An arginine on a loop of the target, a YtkA-like domain-containing protein from Bacteroidota, offers a binder two things: a positively charged tip for acids to pair with, and a long stem for hydrophobic side chains to lean on. Here an 83-residue minibinder is mutated step by step at the site around it. All structures and binding effects come from computer modelling, and none is measured.

The target sequence is: MKKIFALTAIILMSFMAFTQNNEKLIPVFDDAGLVIKHQNDKAVVTFKVKASEAQLDACKTNAAKRANFSSLTVSETKDSEGFYTFTVSSTKHTSMDHDKQYFVKVLMSMGMETFMYKGVEYEAQKFPGIVK

The starting binder is: SDLALDILDIVFAVDPEDPKKVEEMKKNIEKLLDEKAKESPLMRKLANKFRDFLEKNGEYEAIIQFAINLVPEEKREEAALAQ

In silico complex, binder last:
Amino acid sequence: MKKIFALTAIILMSFMAFTQNNEKLIPVFDDAGLVIKHQNDKAVVTFKVKASEAQLDACKTNAAKRANFSSLTVSETKDSEGFYTFTVSSTKHTSMDHDKQYFVKVLMSMGMETFMYKGVEYEAQKFPGIVK
Amino acid sequence: SDLALDILDIVFAVDPEDPKKVEEMKKNIEKLLDEKAKESPLMRKLANKFRDFLEKNGEYEAIIQFAINLVPEEKREEAALAQ
């Protein structure tokens, strides 16, 4: 009886945590965010994401595993609409076309398979054709 | 496992204008595919799919596009096995 309750509670708590961590991450870009900025030897993009704190930790971990990754900075607090601001940088030594393709890899490494721009949702593979 | 992303890491480390480096890249990808095929039946399936692609079309840009499209397919296959 007591062992069954403890096991059930552990399973339910694990399921609740798993559900929270599986929420879809959709970066939102404005016009300024859809410009790859070059700062020193880095290529940089900025966007907003509604994410849980566990998802922020996963994003930082997953992006840092990738070659050419330099940094991910996330705003300390959410804005009034619930968005965190992400600033992602990578090594610049590629052409602009490679910079655009690198960021598709970085977005996908964070589980971001789509993005929003001007109210339209695009597949991440479309990023190189839209970003400037 | 992150097979497609690991492939992209190898590809983006290479200058596509240097044909010797592109050939080294393909050899490094084949080595990764061999190692990953040993990890599980799913990884073997995906590694064989990528190997078949490389045999038919080894162009640098085509490798990038194939690997990018493999990322969501890998996730779907993992989800299907979890059911």
């Amino acid at each position: 009886m007591k062992k069954i309750f403890a096991l059930t509670a552990i399973i339910l708590m694990s399921f609740m945590a798993f559900t929270q961590n599986n929420e879809k991450l959709i970066p939102v870009f404005d016009d300024a965010g859809l410009v790859i900025k070059h700062q020193n030897d880095k290529a940089v993009v900025t966007f907003k994401v509604k994410a849980s704190e566990a998802q922020l930790d996963a994003c930082k971990t997953n992006a840092a595993k990738r070659a050419n990754f330099s940094s991910l900075t996330v705003s300390e607090t959410k804005d009034s609409e619930g968005f965190y601001t992400f600033t992602v940088s990578s090594t610049k030594h590629t052409s602009m076309d490679h910079d655009k393709q690198y960021f598709v890899k970085v977005l996908m490494s964070m589980g971001m398979e789509t993005f929003m721009y001007k109210g339209v949702e695009y597949e991440a593979q479309k990023f190189p054709g839209i970003v400037k | 496992s992150d097979l497609a992303l690991d492939i992209l890491d190898i590809v983006f480390a290479v200058d596509p204008e240097d044909p010797k480096k592109v050939e080294e890249m393909k050899k490094n990808i084949e080595k990764l595919l061999d190692e990953k095929a040993k990890e599980s039946p799913l990884m073997r399936k995906l590694a064989n799919k990528f190997r078949d692609f490389l045999e038919k079309n080894g162009e640098y840009e085509a490798i990038i596009q194939f690997a990018i499209n493999l990322v969501p397919e890998e996730k779907r296959e993992e989800a299907a096995l979890a059911q």

That arginine is the target's Arg66. From the binder's first helix, Asp6 forms a salt bridge with it, Asp9 bridges it and target Lys105, and Leu5 lies against it. Further along, binder Phe12 meets target Gln101, Tyr102 and Lys105. The binder's fourth helix brings Ile64, Ile68 and Val71 against the target helix that carries Gln101, Val104 and Met108. Each variant is built on, and compared with, the best design so far, called the current lead.

Looking at Asp6Tyr + Ile64Asn, the predicted binding verdict is strongly unfavorable. The model cannot place this variant reliably, so only the old contacts can guide us. Tyrosine removes the charge that paired with target Arg66, while asparagine puts a small polar group where Ile64 rested against target Gln101. Either could be responsible, and the starting design remains the lead.

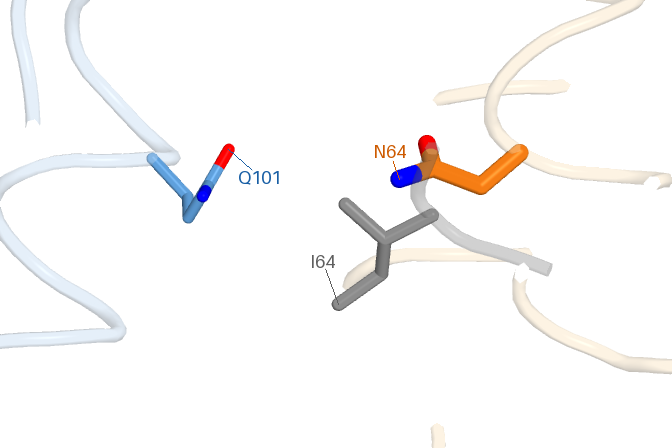
Ile64Asn is shown beside target Gln101, with the old side chain gray, the new one orange and target residues blue, as in all the close-ups. Here and below, any dashes link polar atoms that lie close in one sampled model; a bond that most other predictions lack is treated as absent in the text.

With Leu5Tyr, the modelled hold of the binder on the target loosens sharply. Leu5 lies against target Arg66 and Ser109 and makes a backbone hydrogen bond to Arg66. No dependable pose emerges for the variant, but a rigid, bulky ring plausibly fits poorly in a space suited to leucine. The mutation is dropped.

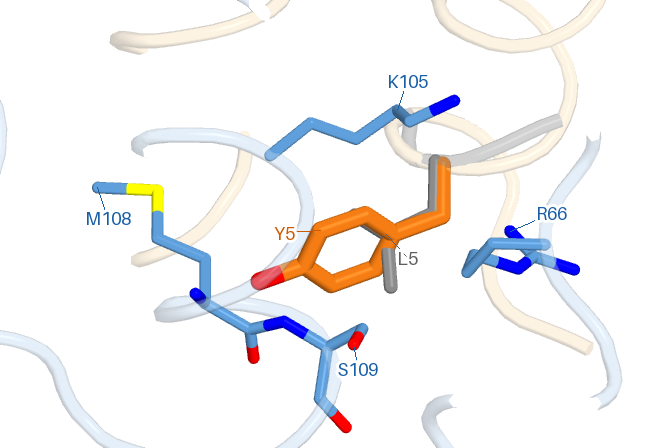
Leu5Tyr is laid onto the earlier design's pose, near target Arg66, Lys105, Met108 and Ser109.

For Leu5Ile, the computed effect on binding is highly unfavorable. The binder's position again becomes uncertain, although isoleucine matches leucine in size and hydrophobicity. It branches closer to the backbone, which suggests that shape matters beside target Arg66 and Ser109. Leucine stays.

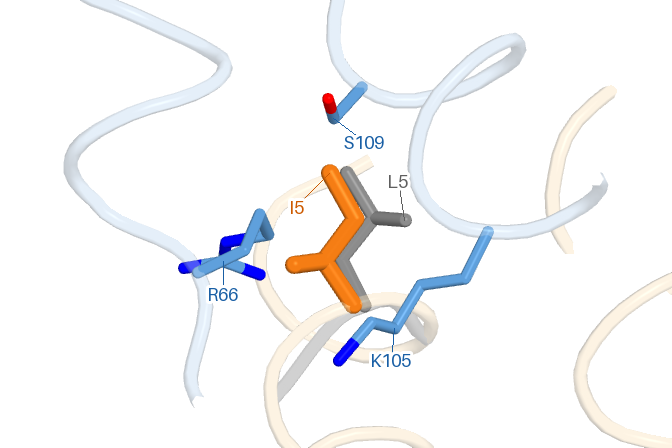
Leu5Ile is overlaid on the earlier pose, with target Arg66, Lys105 and Ser109.

Looking at Ile68Val, the predicted verdict is a large loss of binding. Ile68, on the fourth helix, touches target Val104, Met108 and Gln125. Valine is one carbon shorter and may not reach across this largely hydrophobic patch, though the variant yields no trustworthy pose to confirm that. The lead is unchanged.

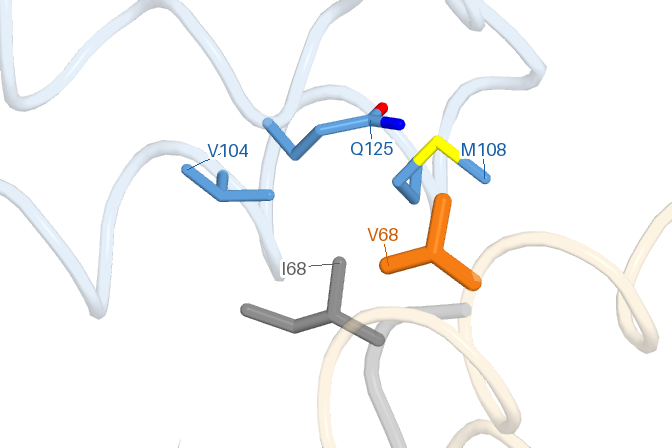
Ile68Val is shown with target Val104, Met108 and Gln125.

With Asp6Glu + Asp9Tyr, the binder's predicted grip weakens greatly. The model finds no convincing arrangement for the complex. Glutamate keeps the charge at position 6 but lengthens its reach. Tyrosine gives up Asp9's salt bridges to target Arg66 and Lys105, and may also disturb its hydrogen bond to the backbone of target Ala67. That looks like the greater sacrifice, but the pair cannot be separated, and both are discarded.

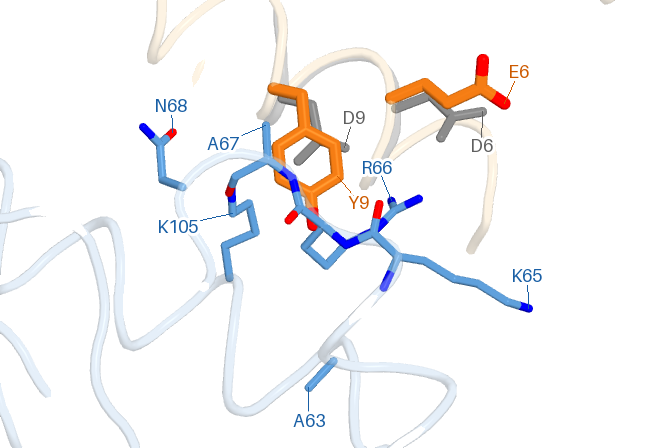
Asp6Glu + Asp9Tyr is laid onto the earlier pose, among target residues including Arg66, Ala67 and Lys105.

The modelled effect of Leu5Glu is very unfavorable for binding. An acid next to target Arg66 may sound attractive, yet the variant cannot be positioned with confidence. Binder Asp6 and Asp9 already serve that charge, and the job of position 5 appears to be close nonpolar packing. Leucine is retained.

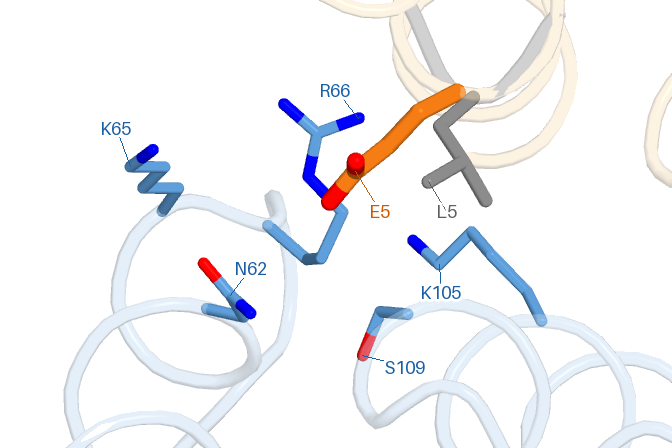
Leu5Glu is superimposed on the earlier pose, near target Asn62, Lys65, Arg66, Lys105 and Ser109.

Looking at Ala13Glu + Asn48Glu, the predicted binding verdict is favorable. Neither original residue has a lasting contact with the target. Glu13, on the first helix, now just brushes target Ala67 and Asn68, while Glu48, on the third, still makes no consistent contact. Extra negative charge may suit a site bearing arginine and lysine, but such faint contacts do not explain the gain or assign it to either mutation. This variant becomes the current lead.

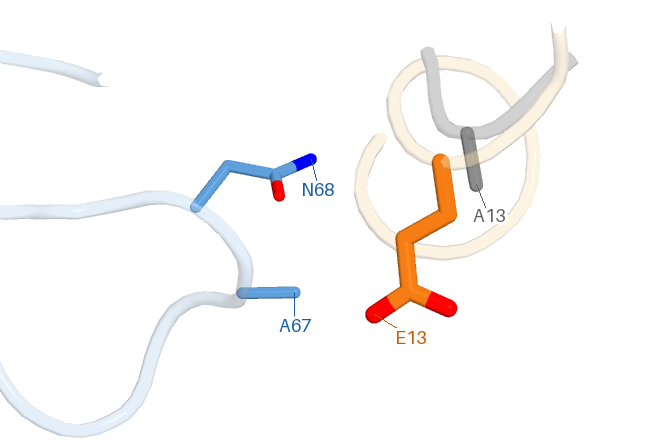
Ala13Glu is shown beside target Ala67 and Asn68.

With Glu17Asp + Glu61Asn, the computed hold on the target tightens. Position 17 is in a binder loop and position 61 on the fourth helix, and neither engages the target steadily before or after. The hydrogen bond from Glu61 to target Gln101, seen in the starting design, is already absent from the lead. The contacts leave this gain unexplained, and both mutations are carried forward.

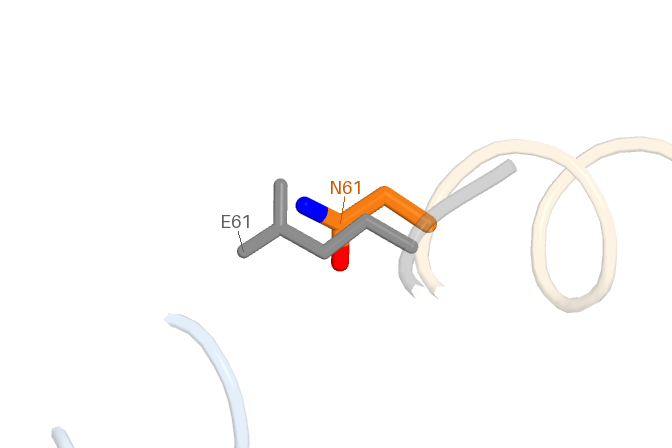
Glu61Asn is shown with no target residue near enough to draw.

For Tyr60Leu + Ile68Met, the expected effect on binding is severely unfavorable. In the current lead, Tyr60 on the fourth helix hydrogen-bonds to target His98. Leucine has no hydroxyl and loses touch with the target. The flexible Met68 keeps isoleucine's contact with target Val104 but trades Gln125 for Gln101. Either the lost bond or the altered packing could account for the drop, and neither mutation is kept.

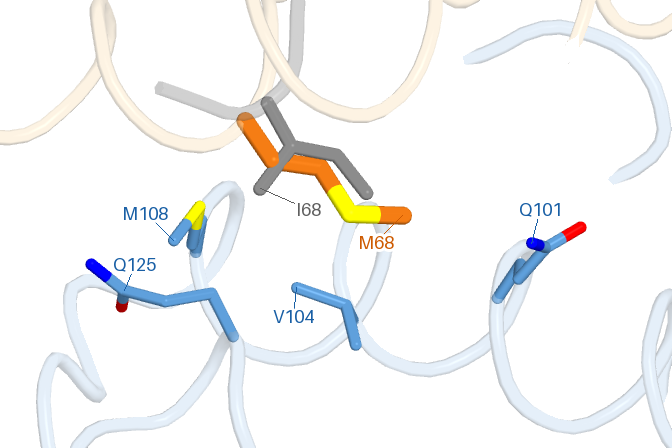
Ile68Met is shown with target Gln101, Val104, Met108 and Gln125.

Looking at Val71Tyr, the modelled verdict on binding is favorable. Valine, on the fourth helix, touches only target Met108. Tyrosine preserves that contact, extends to target Glu113 and hydrogen-bonds to the Met108 backbone. Meanwhile, binder Lys75 exchanges its salt bridge with Glu113 for simple packing. A ring that covers more surface and ends in a hydroxyl seems to repay that cost, and Tyr71 joins the lead.

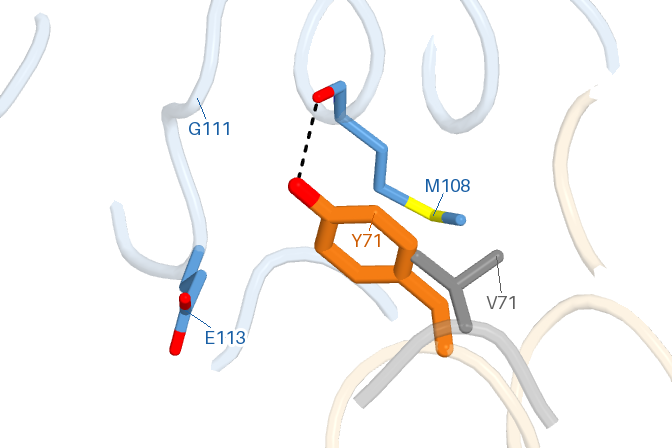
Val71Tyr is shown with target Met108, Gly111 and Glu113.

With Lys75Leu, the predicted hold on the target loosens. Both side chains rest against target Glu113 from the fourth helix, so the contacts alone do not reveal why. Lysine's positive charge probably still helps near an acid, even without a formal salt bridge. The lead keeps Lys75.

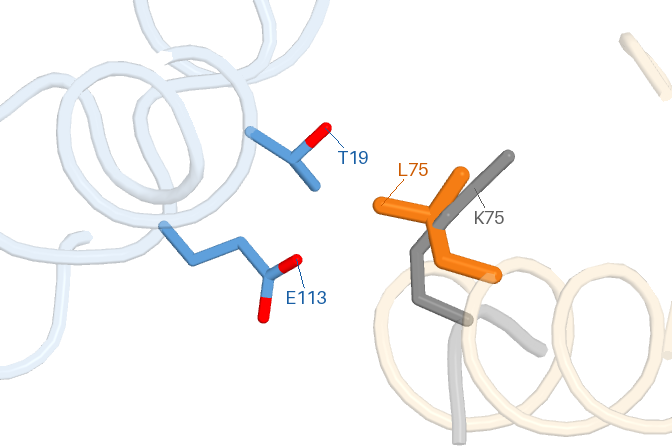
Lys75Leu is shown near target Thr19 and Glu113.

The computed effect of Leu5Gln + Ile68Trp is strongly unfavorable for binding. In the lead, Leu5 nestles against target Arg66, Met108 and Ser109, and Ile68 against target Val104 and Gln125. Glutamine makes the former position polar and tryptophan makes the latter much bulkier. The model no longer settles on a reliable complex, and both are set aside without our knowing each one's share.

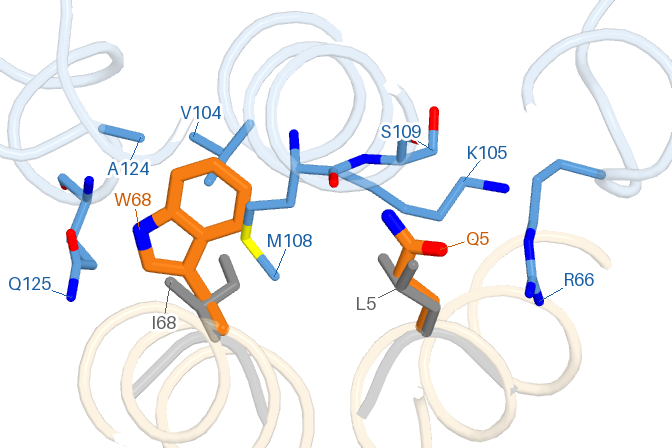
Leu5Gln + Ile68Trp is laid onto the earlier pose, among target residues including Arg66, Val104, Met108, Ser109 and Gln125.

Looking at Ile64Leu, the predicted binding verdict is favorable. The old and new residues both lie against target Gln101, so no new partner explains the gain. Leucine may fit that surface more comfortably, and it generally suits a helix better than isoleucine does. The same exchange in reverse is costly at position 5, a reminder that these isomers are not interchangeable. Leu64 enters the lead.

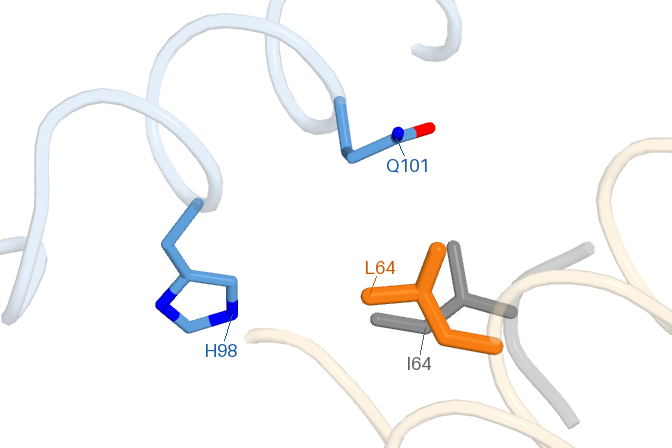
Ile64Leu is shown beside target His98 and Gln101.

With Phe12Tyr, the modelled hold slackens dramatically. Phe12 is surrounded by target His93, His98, Gln101, Tyr102 and Lys105. Tyrosine gains a hydrogen bond to the Gln101 backbone but loses both histidines. Elsewhere, the hydrogen bonds from binder Tyr60 to target His98 and from binder Gln65 to target Gln101 disappear, as does Ile68's contact with Gln101. Making room for one hydroxyl apparently shifts the neighboring interface, so Phe12 stays.

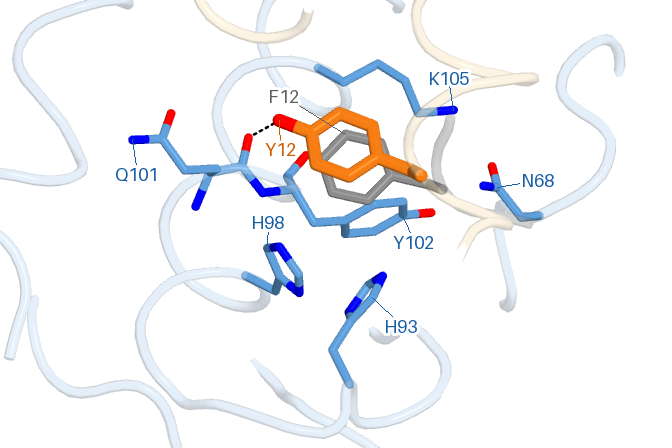
Phe12Tyr is shown among target Asn68, His93, His98, Gln101, Tyr102 and Lys105.

For Leu5Ile + Glu13Asp, the predicted effect on binding is heavily unfavorable. Ile5 keeps leucine's target partners, Arg66, Met108 and Ser109, while the shorter Asp13 only grazes target Asn68, which Glu13 now rests against in the lead. Binder Pro16 also loses target His98, and Ile68 loses target Val104. Leu5Ile is damaging alone in the starting design, making it the likelier cause, though Asp13 may contribute. The lead stands.

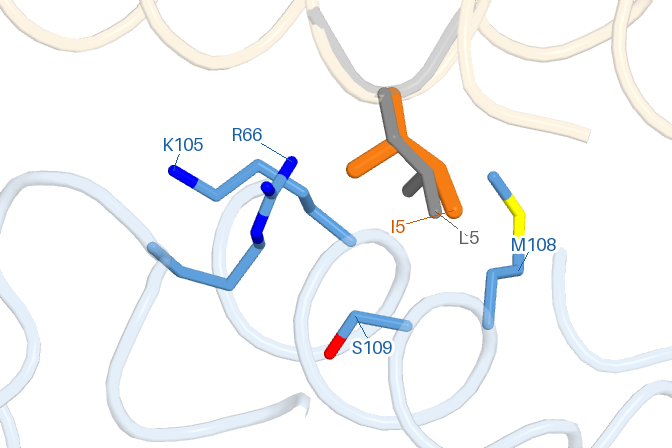
Leu5Ile is shown with target Arg66, Lys105, Met108 and Ser109.

Looking at Asp2Glu + Leu5Phe, the computed binding verdict is strongly unfavorable. Near the binder's N-terminus, Glu2 keeps aspartate's salt bridge to target Arg66 and adds one to target Lys65, and Phe5 touches the same residues as leucine. However, binder Tyr71 now hydrogen-bonds to target Glu113 instead of the Met108 backbone. The larger ring at position 5 may displace the binder, although the mutations are not tested separately. Neither is adopted.

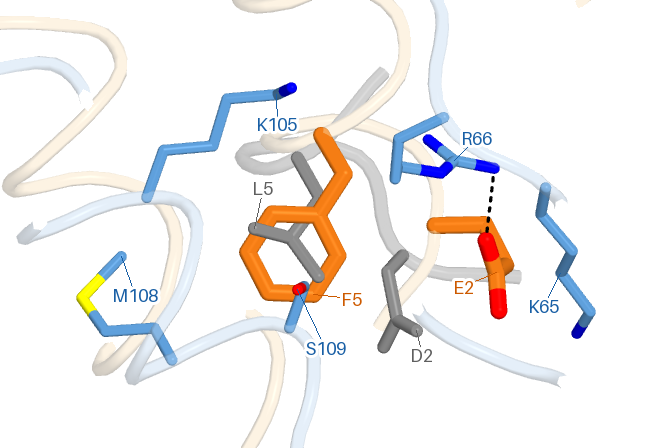
Asp2Glu + Leu5Phe is shown with target Lys65, Arg66, Lys105, Met108 and Ser109.

The best design overall carries Ala13Glu + Glu17Asp + Asn48Glu + Glu61Asn + Ile64Leu + Val71Tyr. It is predicted to bind far better than the starting binder, and its interface is modelled with confidence.

Its sequence is: SDLALDILDIVFEVDPDDPKKVEEMKKNIEKLLDEKAKESPLMRKLAEKFRDFLEKNGEYNAILQFAINLYPEEKREEAALAQ

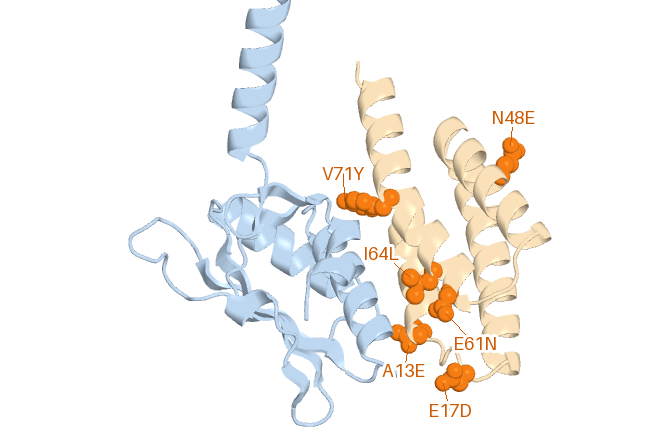
The whole final complex is shown with the target pale blue, the binder pale orange and the side chains that differ from the start as orange spheres.

For this target, the predictions favor acids along the start of the binder, with Asp2, Asp6 and Asp9 pairing with target Arg66 and Asp9 also reaching target Lys105. Beside them they favor leucine at position 5, where every variant with an aromatic, polar, acidic or differently branched replacement fares much worse. Position 12 suits a plain phenyl ring among the target's histidines and Tyr102.

On the fourth helix, the predictions favor leucine at 64 against target Gln101, isoleucine at 68 against target Val104 and Gln125, tyrosine at 71 reaching the target Met108 backbone, and lysine at 75 near target Glu113. The hydrogen bonds of binder Tyr60 and Gln65 look worth preserving, although neither is tested alone. The models argue against resizing position 68, removing the charges that face the target, or adding a hydroxyl or bulk where the fit is already close, since one new bond there can come at the expense of several others.